Mutations in a minibinder against a Lachnospiraceae recombinase family protein

The target is a recombinase family protein from Lachnospiraceae, possibly a single domain of it.

Target sequence: MQIYGYHRTSTKEQHLDRGIQEIERYCNEHEMALTNIFTDQETGKNFNRPRYTVLVEDVLRPGDILIVTELDRLGRNKYDTMQQIQRIKNMGVRLMVLELPTTLMDLSVMDNAMANYIKTNAFKKKE

Starting minibinder sequence: NEDEEEERKLRLFMKLFKKRLRRELDESDMMMFMLLMRMVEDGEVSLDPEEEEEGDSPVVRMIKRKTYKIIDKTMVELEKALQ

Structure prediction before any mutation:
Amino acid sequence: MQIYGYHRTSTKEQHLDRGIQEIERYCNEHEMALTNIFTDQETGKNFNRPRYTVLVEDVLRPGDILIVTELDRLGRNKYDTMQQIQRIKNMGVRLMVLELPTTLMDLSVMDNAMANYIKTNAFKKKE
Amino acid sequence: NEDEEEERKLRLFMKLFKKRLRRELDESDMMMFMLLMRMVEDGEVSLDPEEEEEGDSPVVRMIKRKTYKIIDKTMVELEKALQ
């Protein structure tokens, strides 16, 4: 079982990147032996992620842990991100998102969409 | 009086639904569910089963089906709680 981080950074000086520092701090505080952090540089032209591709295709093994700071580090949009989550799950890799506990507690977007659906469809099925 | 009863029923449903989501979805499915809800709020995806999902990807359709199943189970639990 190996523990990896992944991050996309907009800065060329990676030691200054807050996301990389957050992954390192989390692992240190929880006594998790971080093997390496794979990092891609954000560019303005193409969504290139060669280090992510190597990590997922050649490095990660079933039982490994992949740590990211937030979900949007995994994809260019919500559809791509969702596809990557499923890919990582299918590999037997545990995805850890450091923001996740906060995100799970903040389900306010669900409250509006789901409440409207339930009022209109589920409750009115009673004829 | 009917509005107050329906609002209490909705609050109970949402409580039961959130509890069942956390019990039945693993971490990855929960992440995908949250992304689905953001897509619905943004108008990119519809939860209405009568609207054809011609633009829905396979992953979106999969998490929608899991969501509907949990909604159905939650409705059963809600009806029992209100007896």

All structures and binding outcomes here are computational estimates, and none has been measured.

In the S28A/M32K variant, predicted recognition of the target is poorer. Both positions lie in the binder's second helix, where A28 rests against target K89 as the serine does. M32 packs against M82, I85 and Q86 on a target helix. The lysine keeps the first two contacts and hydrogen bonds to Q86, but brings a positive charge close to K89, a plausible cost. The starting design remains the parent sequence.

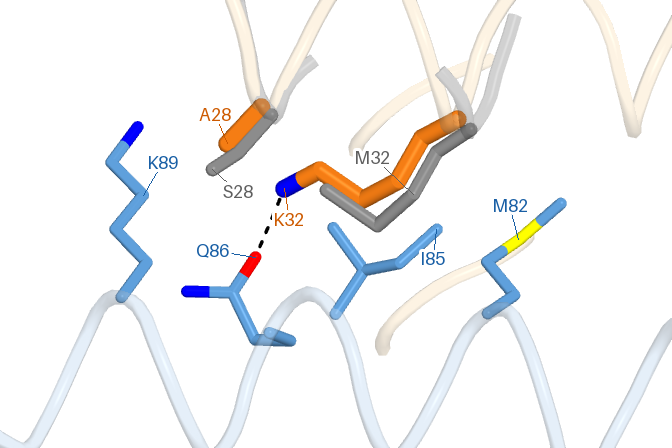
M32K and S28A beside target M82, I85, Q86 and K89, with old side chains gray, new ones orange and target residues blue. Dashes in these pictures mark polar contacts in a single prediction; the description keeps to bonds found in a majority of the models.

Variant F13L/M31L, scored against the target, shows essentially no change in predicted affinity. In the binder's first helix, L13 keeps the phenylalanine's contact with target I118 and adds F123. Binder M31 sits in a hydrophobic patch of target L71, I85, L95, V97 and L100, and leucine holds much of it while losing I85 and L95. Staying nonpolar may be enough here. Neither mutation is kept.

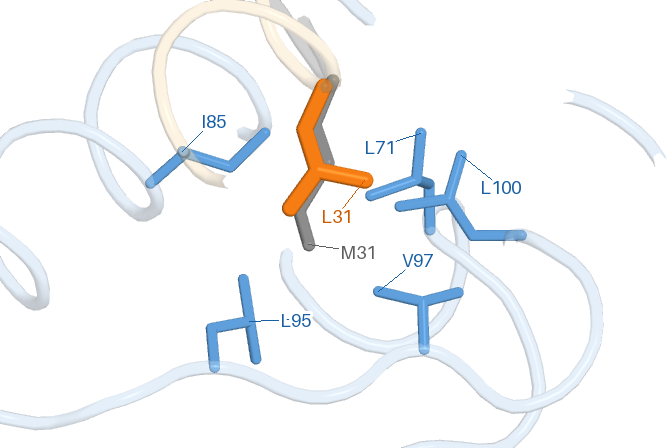
M31L with target L71, I85, L95, V97 and L100.

The S28Q/M32W variant, modelled with the target, is seemingly a far weaker binder. It yields no reliable complex, so the new contacts are unknown. Both side chains grow, and they may crowd the target helix running from M82 to K89, against which the original pair rests.

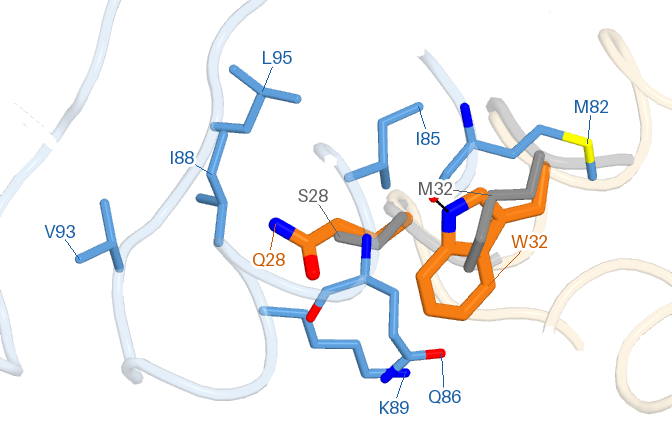
M32W and S28Q near target M82, I85, Q86 and K89.

In this model, F33D/M37W appears to leave the binder far worse at binding, with no trustworthy placement on the target. In the parent sequence, F33 and M37 lie a helical turn apart and both cover target M110 and M114. A carboxylate would be poorly solvated there and a tryptophan may not fit, so either could be responsible.

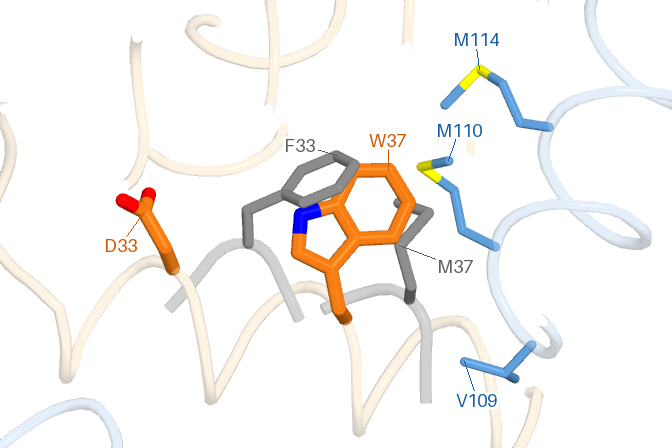
M37W and F33D laid onto the parent's pose, with target V109, M110 and M114.

Given E27P/E41A, the model would expect largely unaltered binding. Proline, at the start of the binder's second helix, gives up the glutamate's salt bridge to target R94. Binder position 41 only grazes the target with either residue. The salt bridge looks dispensable, although a new contact between binder M30 and target M105 may compensate. The parent sequence stands.

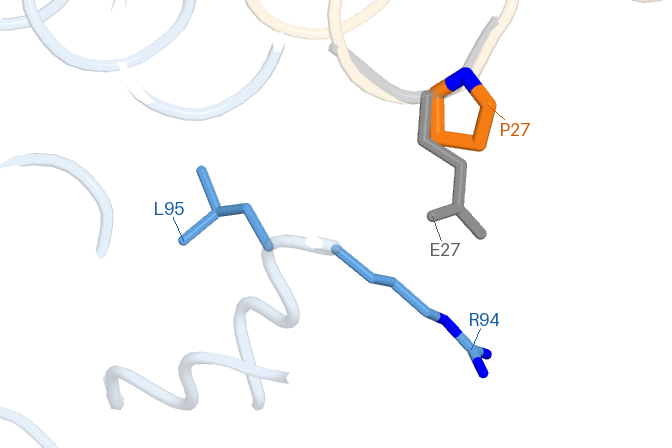
E27P beside target R94 and L95.

In the R22D/M75V variant, predicted recognition of the target is intact. Aspartate loses the hydrogen bond from binder R22 to the backbone of target L104. In the binder's third helix, valine touches target K126 where methionine touches A122 and F123. Neither original contact seems essential, and the variant is set aside.

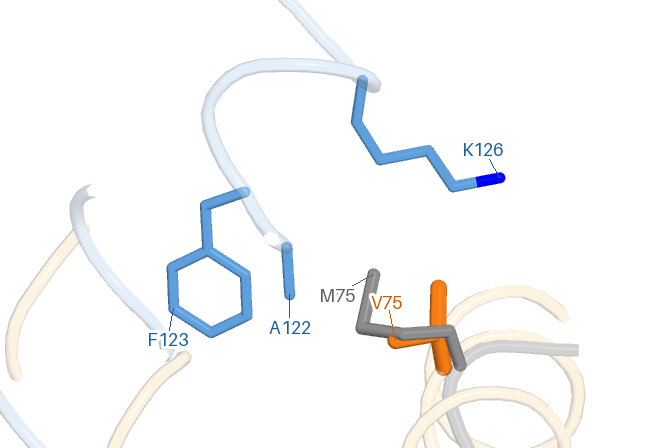
M75V with target A122, F123 and K126.

Variant M31K/E41L, scored against the target, shows a large loss in predicted affinity. No dependable complex emerges. Lysine would carry a charge into the hydrophobic patch around target L71, L95 and V97, where leucine is tolerated. That seems a likelier cause than the change at the marginal binder position 41, though the two are not separated.

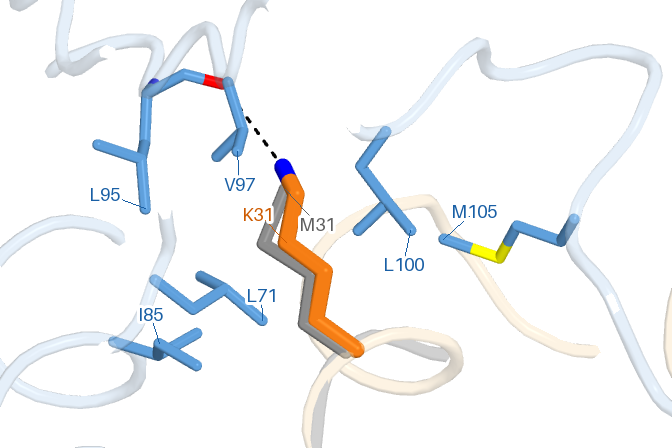
M31K near target L71, I85, L95, V97, L100 and M105.

The L10Y/F17E variant, modelled with the target, is apparently a much weaker binder, and its position is uncertain. In the parent's first helix, L10 fits against target A115, I118, K119 and F123, while F17 covers M110 and M114. Tyrosine may be too large for the first site, and glutamate trades an aromatic ring for a charge at the second.

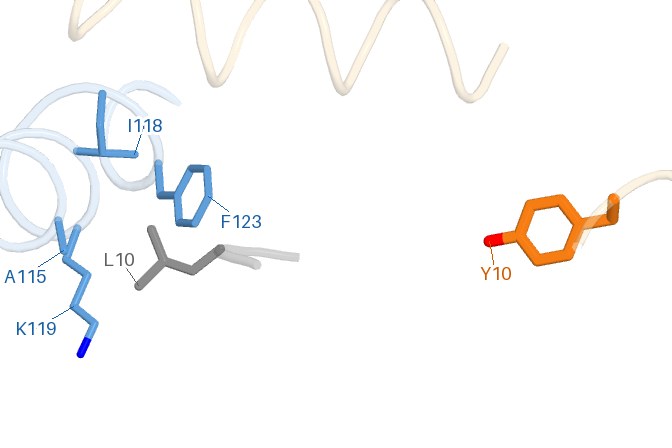
L10Y laid onto the parent's pose, with target A115, I118, K119 and F123.

In this model, M39Q/L78I appears to make the binder much worse at engaging the target, leaving no credible complex to inspect. Binder M39 lies across target K78, Y79 and M82, and glutamine offers similar length with a polar tip. Binder L78, in the third helix, meets target F123, and isoleucine alters its shape. Lost hydrophobic packing is a reasonable guess, but it hardly explains so large a drop.

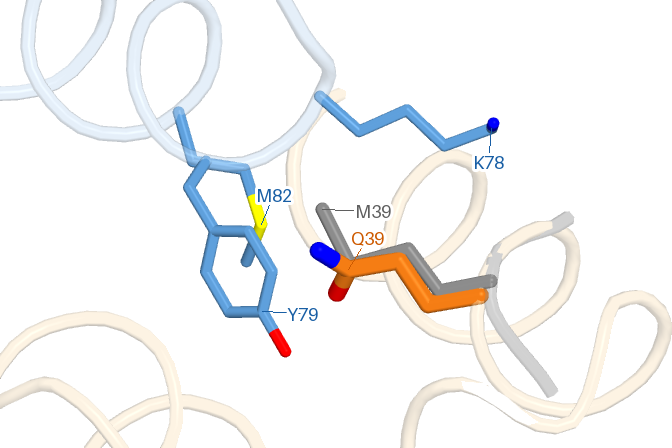
M39Q near target K78, Y79 and M82.

Given M32Y/R38Y, the model would expect diminished binding. Binder Y32 retains target M82, I85 and Q86 and adds a hydrogen bond to the Q86 backbone, while Y38 touches K78 and V109 as the arginine does. The salt bridge from binder D29 to target K89 disappears, but the contacts offer little other explanation. Lysine, tryptophan and tyrosine at binder position 32 have now each appeared in a lower-ranked variant, always with a second mutation.

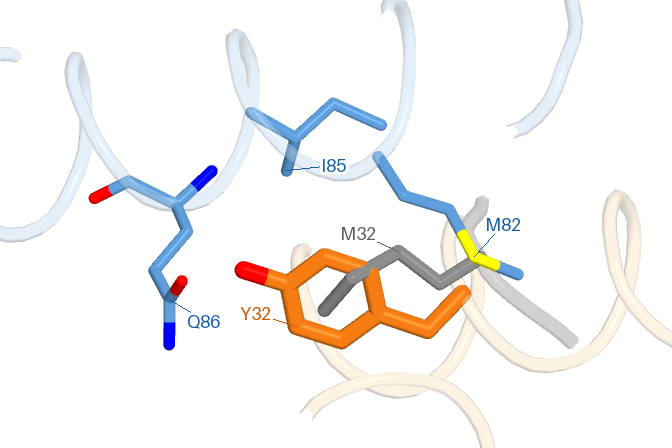
M32Y against target M82, I85 and Q86.

In the E6R/K66E variant, predicted recognition of the target is about the same. Binder position 6, early in the first helix, leans on target F123 with either charge. Glutamate at position 66, in the third helix, removes a positive charge near target K89 but forms no lasting contact. Charge seems to matter little at these sites, and the starting design is still the parent sequence.

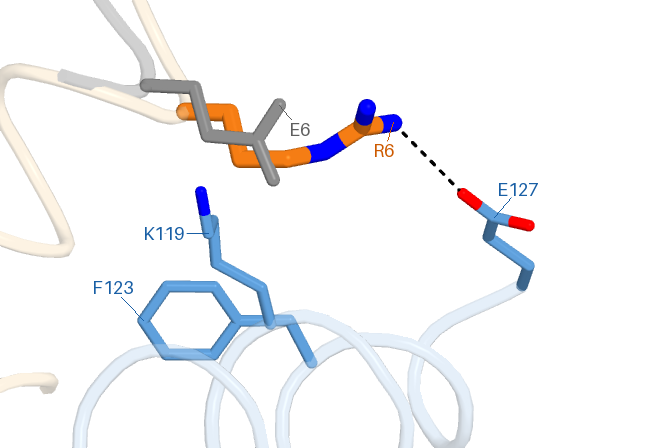
E6R with target K119, F123 and E127.

Variant M14L/L35I, scored against the target, shows a gain in predicted affinity. Binder L14 keeps target M114 but no longer reaches M110. I35, in the middle of the second helix, contacts target K78, T81 and M82 just as leucine does, and binder V60 picks up M82. Isoleucine branches closer to the backbone and may fit this surface more snugly, though the contacts do not establish why the pair helps. This variant becomes the parent sequence.

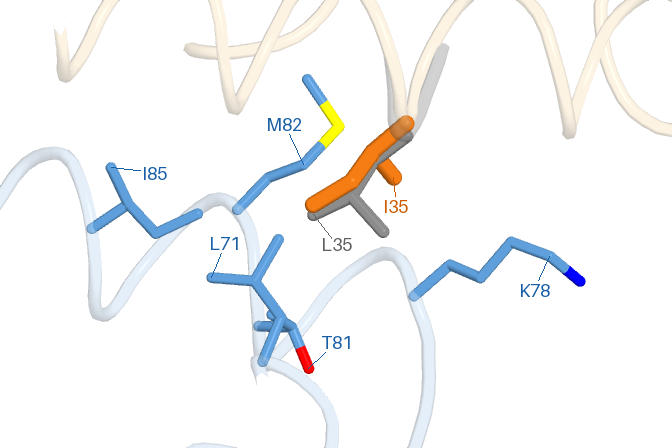
L35I with target L71, K78, T81, M82 and I85.

The I35L/V60A variant, modelled with the target, is seemingly a weaker binder than the new parent sequence. The restored leucine keeps target K78, T81 and M82 and also touches L71. Alanine, in the binder's third helix, holds Y79 but loses M82. Binder M39 loses M82 as well, and the salt bridges from binder E7 to target K119 and binder E44 to target K78 disappear. Thinner coverage of M82 may be the cost, with either mutation contributing. I35 and V60 stay.

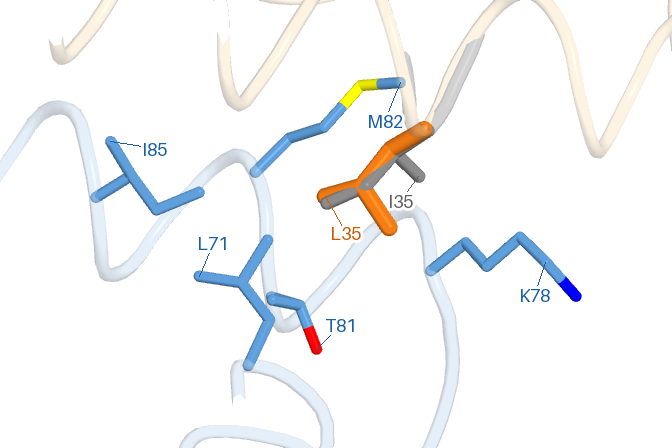
I35L with target L71, K78, T81, M82 and I85.

In this model, E44D/D48S appears to leave the binder no better or worse at binding. Both residues sit in the loop after its second helix. The shorter D44 loses the salt bridge to target K78 and only brushes Y79, while position 48 remains at the fringe of target Y117. This ion pair seems optional, and the parent sequence is unchanged.

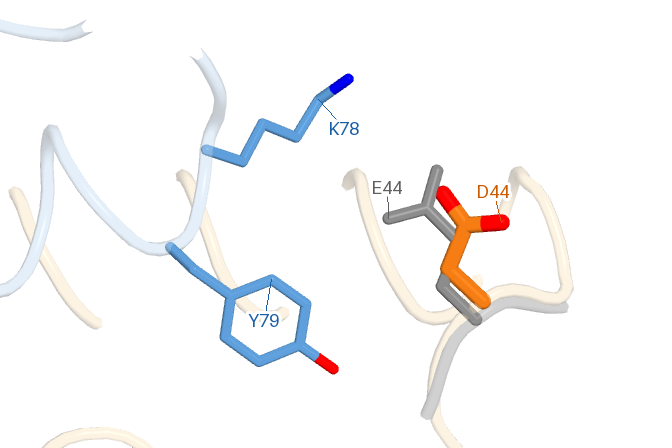
E44D beside target K78 and Y79.

Given L10I/M31P, the model would expect sharply diminished binding. Binder I10 keeps target A115 and K119 but exchanges I118 for F123. P31 touches target L71 and L100, abandoning the strand residues L95 and V97 that methionine reaches. Proline also lacks the backbone NH needed for helical hydrogen bonding, which should matter more here than at the helix's start. It is the stronger suspect, although L10I is not tested alone.

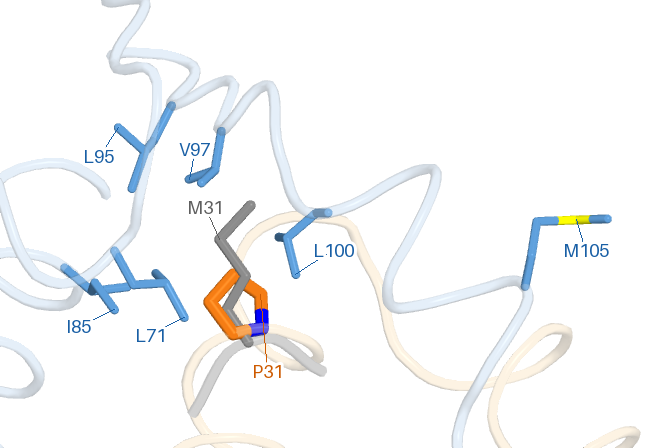
M31P with target L71, I85, L95, V97, L100 and M105.

In the L14M/A81V variant, predicted recognition of the target is preserved. Methionine regains target M110 alongside M114, and position 81, near the binder's C-terminus, makes no consistent contact either way. Since reverting position 14 carries no evident cost, the earlier gain more likely comes from L35I, provided A81V is silent. The parent sequence keeps L14 and A81.

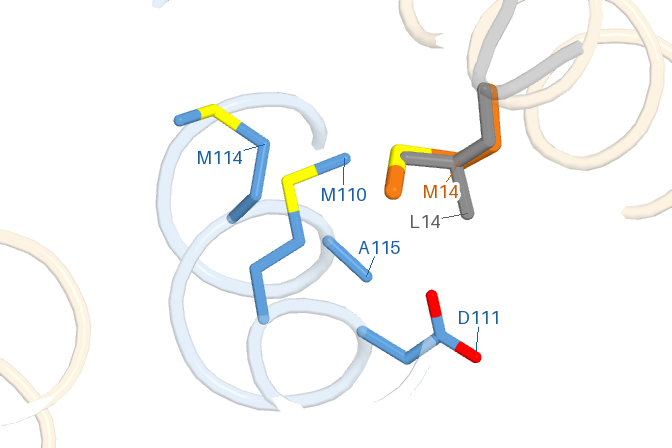
L14M with target M110, D111, M114 and A115.

Variant S28A/S57P, scored against the target, shows higher predicted affinity. Binder A28 keeps the serine's contact with target K89. In the loop before the binder's third helix, S57 hardly reaches target Y79, whereas P57 packs against it and binder V45 joins in. Proline pairs well with aromatic rings and may also steady the loop, while alanine favors helix formation. The contacts point toward S57P, but neither mutation is isolated. Both enter the parent sequence.

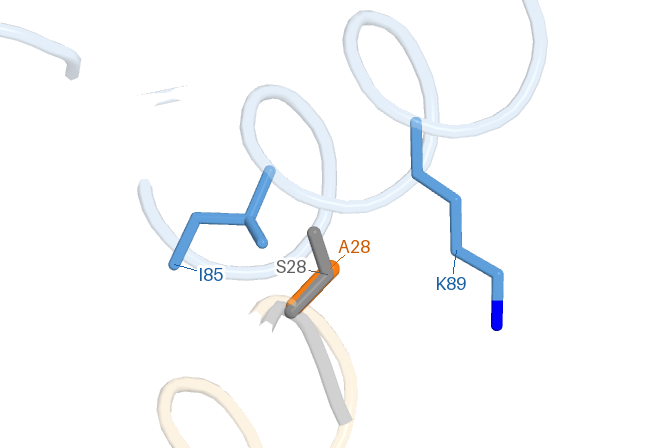
S28A beside target I85 and K89.

The K9R/M30L variant, modelled with the target, is seemingly no different as a binder. Arginine in the first helix rests on target F123 as lysine does. Leucine in the second helix contacts target L107 in place of M105, and binder E27 loses its packing against target T102. These conservative exchanges appear to balance out and are not adopted.

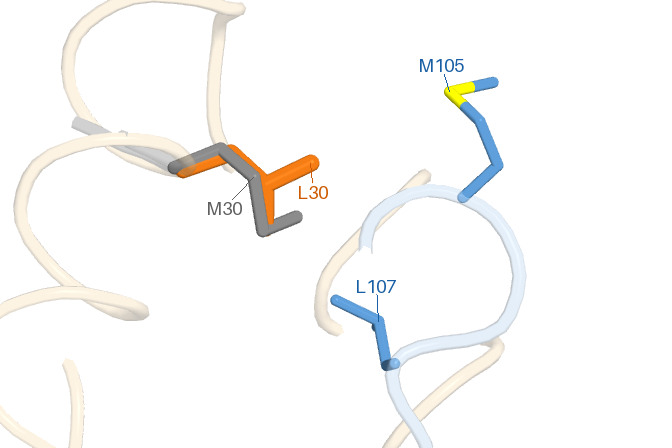
M30L with target M105 and L107.

The best design is the last parent sequence, M14L/S28A/L35I/S57P relative to the start. It is predicted to bind better than the starting design, and its interface is modelled with confidence.

Final minibinder sequence: NEDEEEERKLRLFLKLFKKRLRRELDEADMMMFMILMRMVEDGEVSLDPEEEEEGDPPVVRMIKRKTYKIIDKTMVELEKALQ

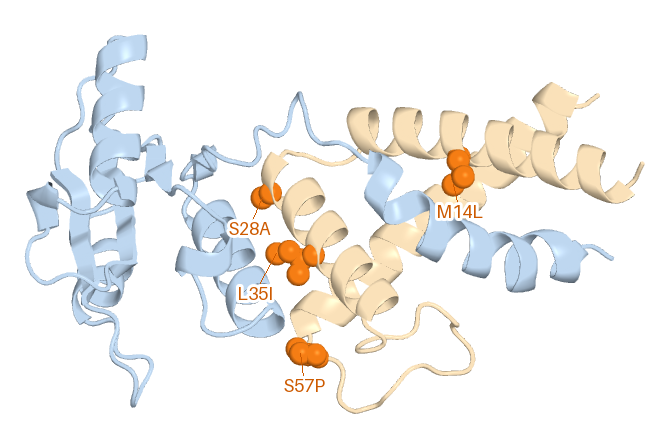
The final complex, with the target pale blue, the binder pale orange and the side chains changed by M14L, S28A, L35I and S57P as orange spheres.

The predictions favor close, nonpolar packing on two regions of this target, with the caution that every variant changes two residues at once. On the region around target L71, K78, Y79, M82 and the strand residues L95 and V97, they favor methionine or leucine at binder position 31, methionine at 32 and 39, and isoleucine at 35. Binder P57 and V60 extend that coverage over target Y79 and M82, and a small residue at 28, alanine in the best design, suits the spot beside target K89.

On the target helix from M110 to F123, the predictions favor keeping binder L10, F17, F33 and M37, and probably L78. Binder position 14 accepts leucine or methionine, and 13 accepts phenylalanine or leucine.

Peripheral polar contacts appear more negotiable, since variants that alter binder E6, R22, E27, E44 or K66 leave predicted binding about level. What the predictions disfavor is charge or polarity at binder positions 17, 31, 32, 33 and 39, larger aromatic residues at 10, 32 and 37, and proline within the second helix at 31.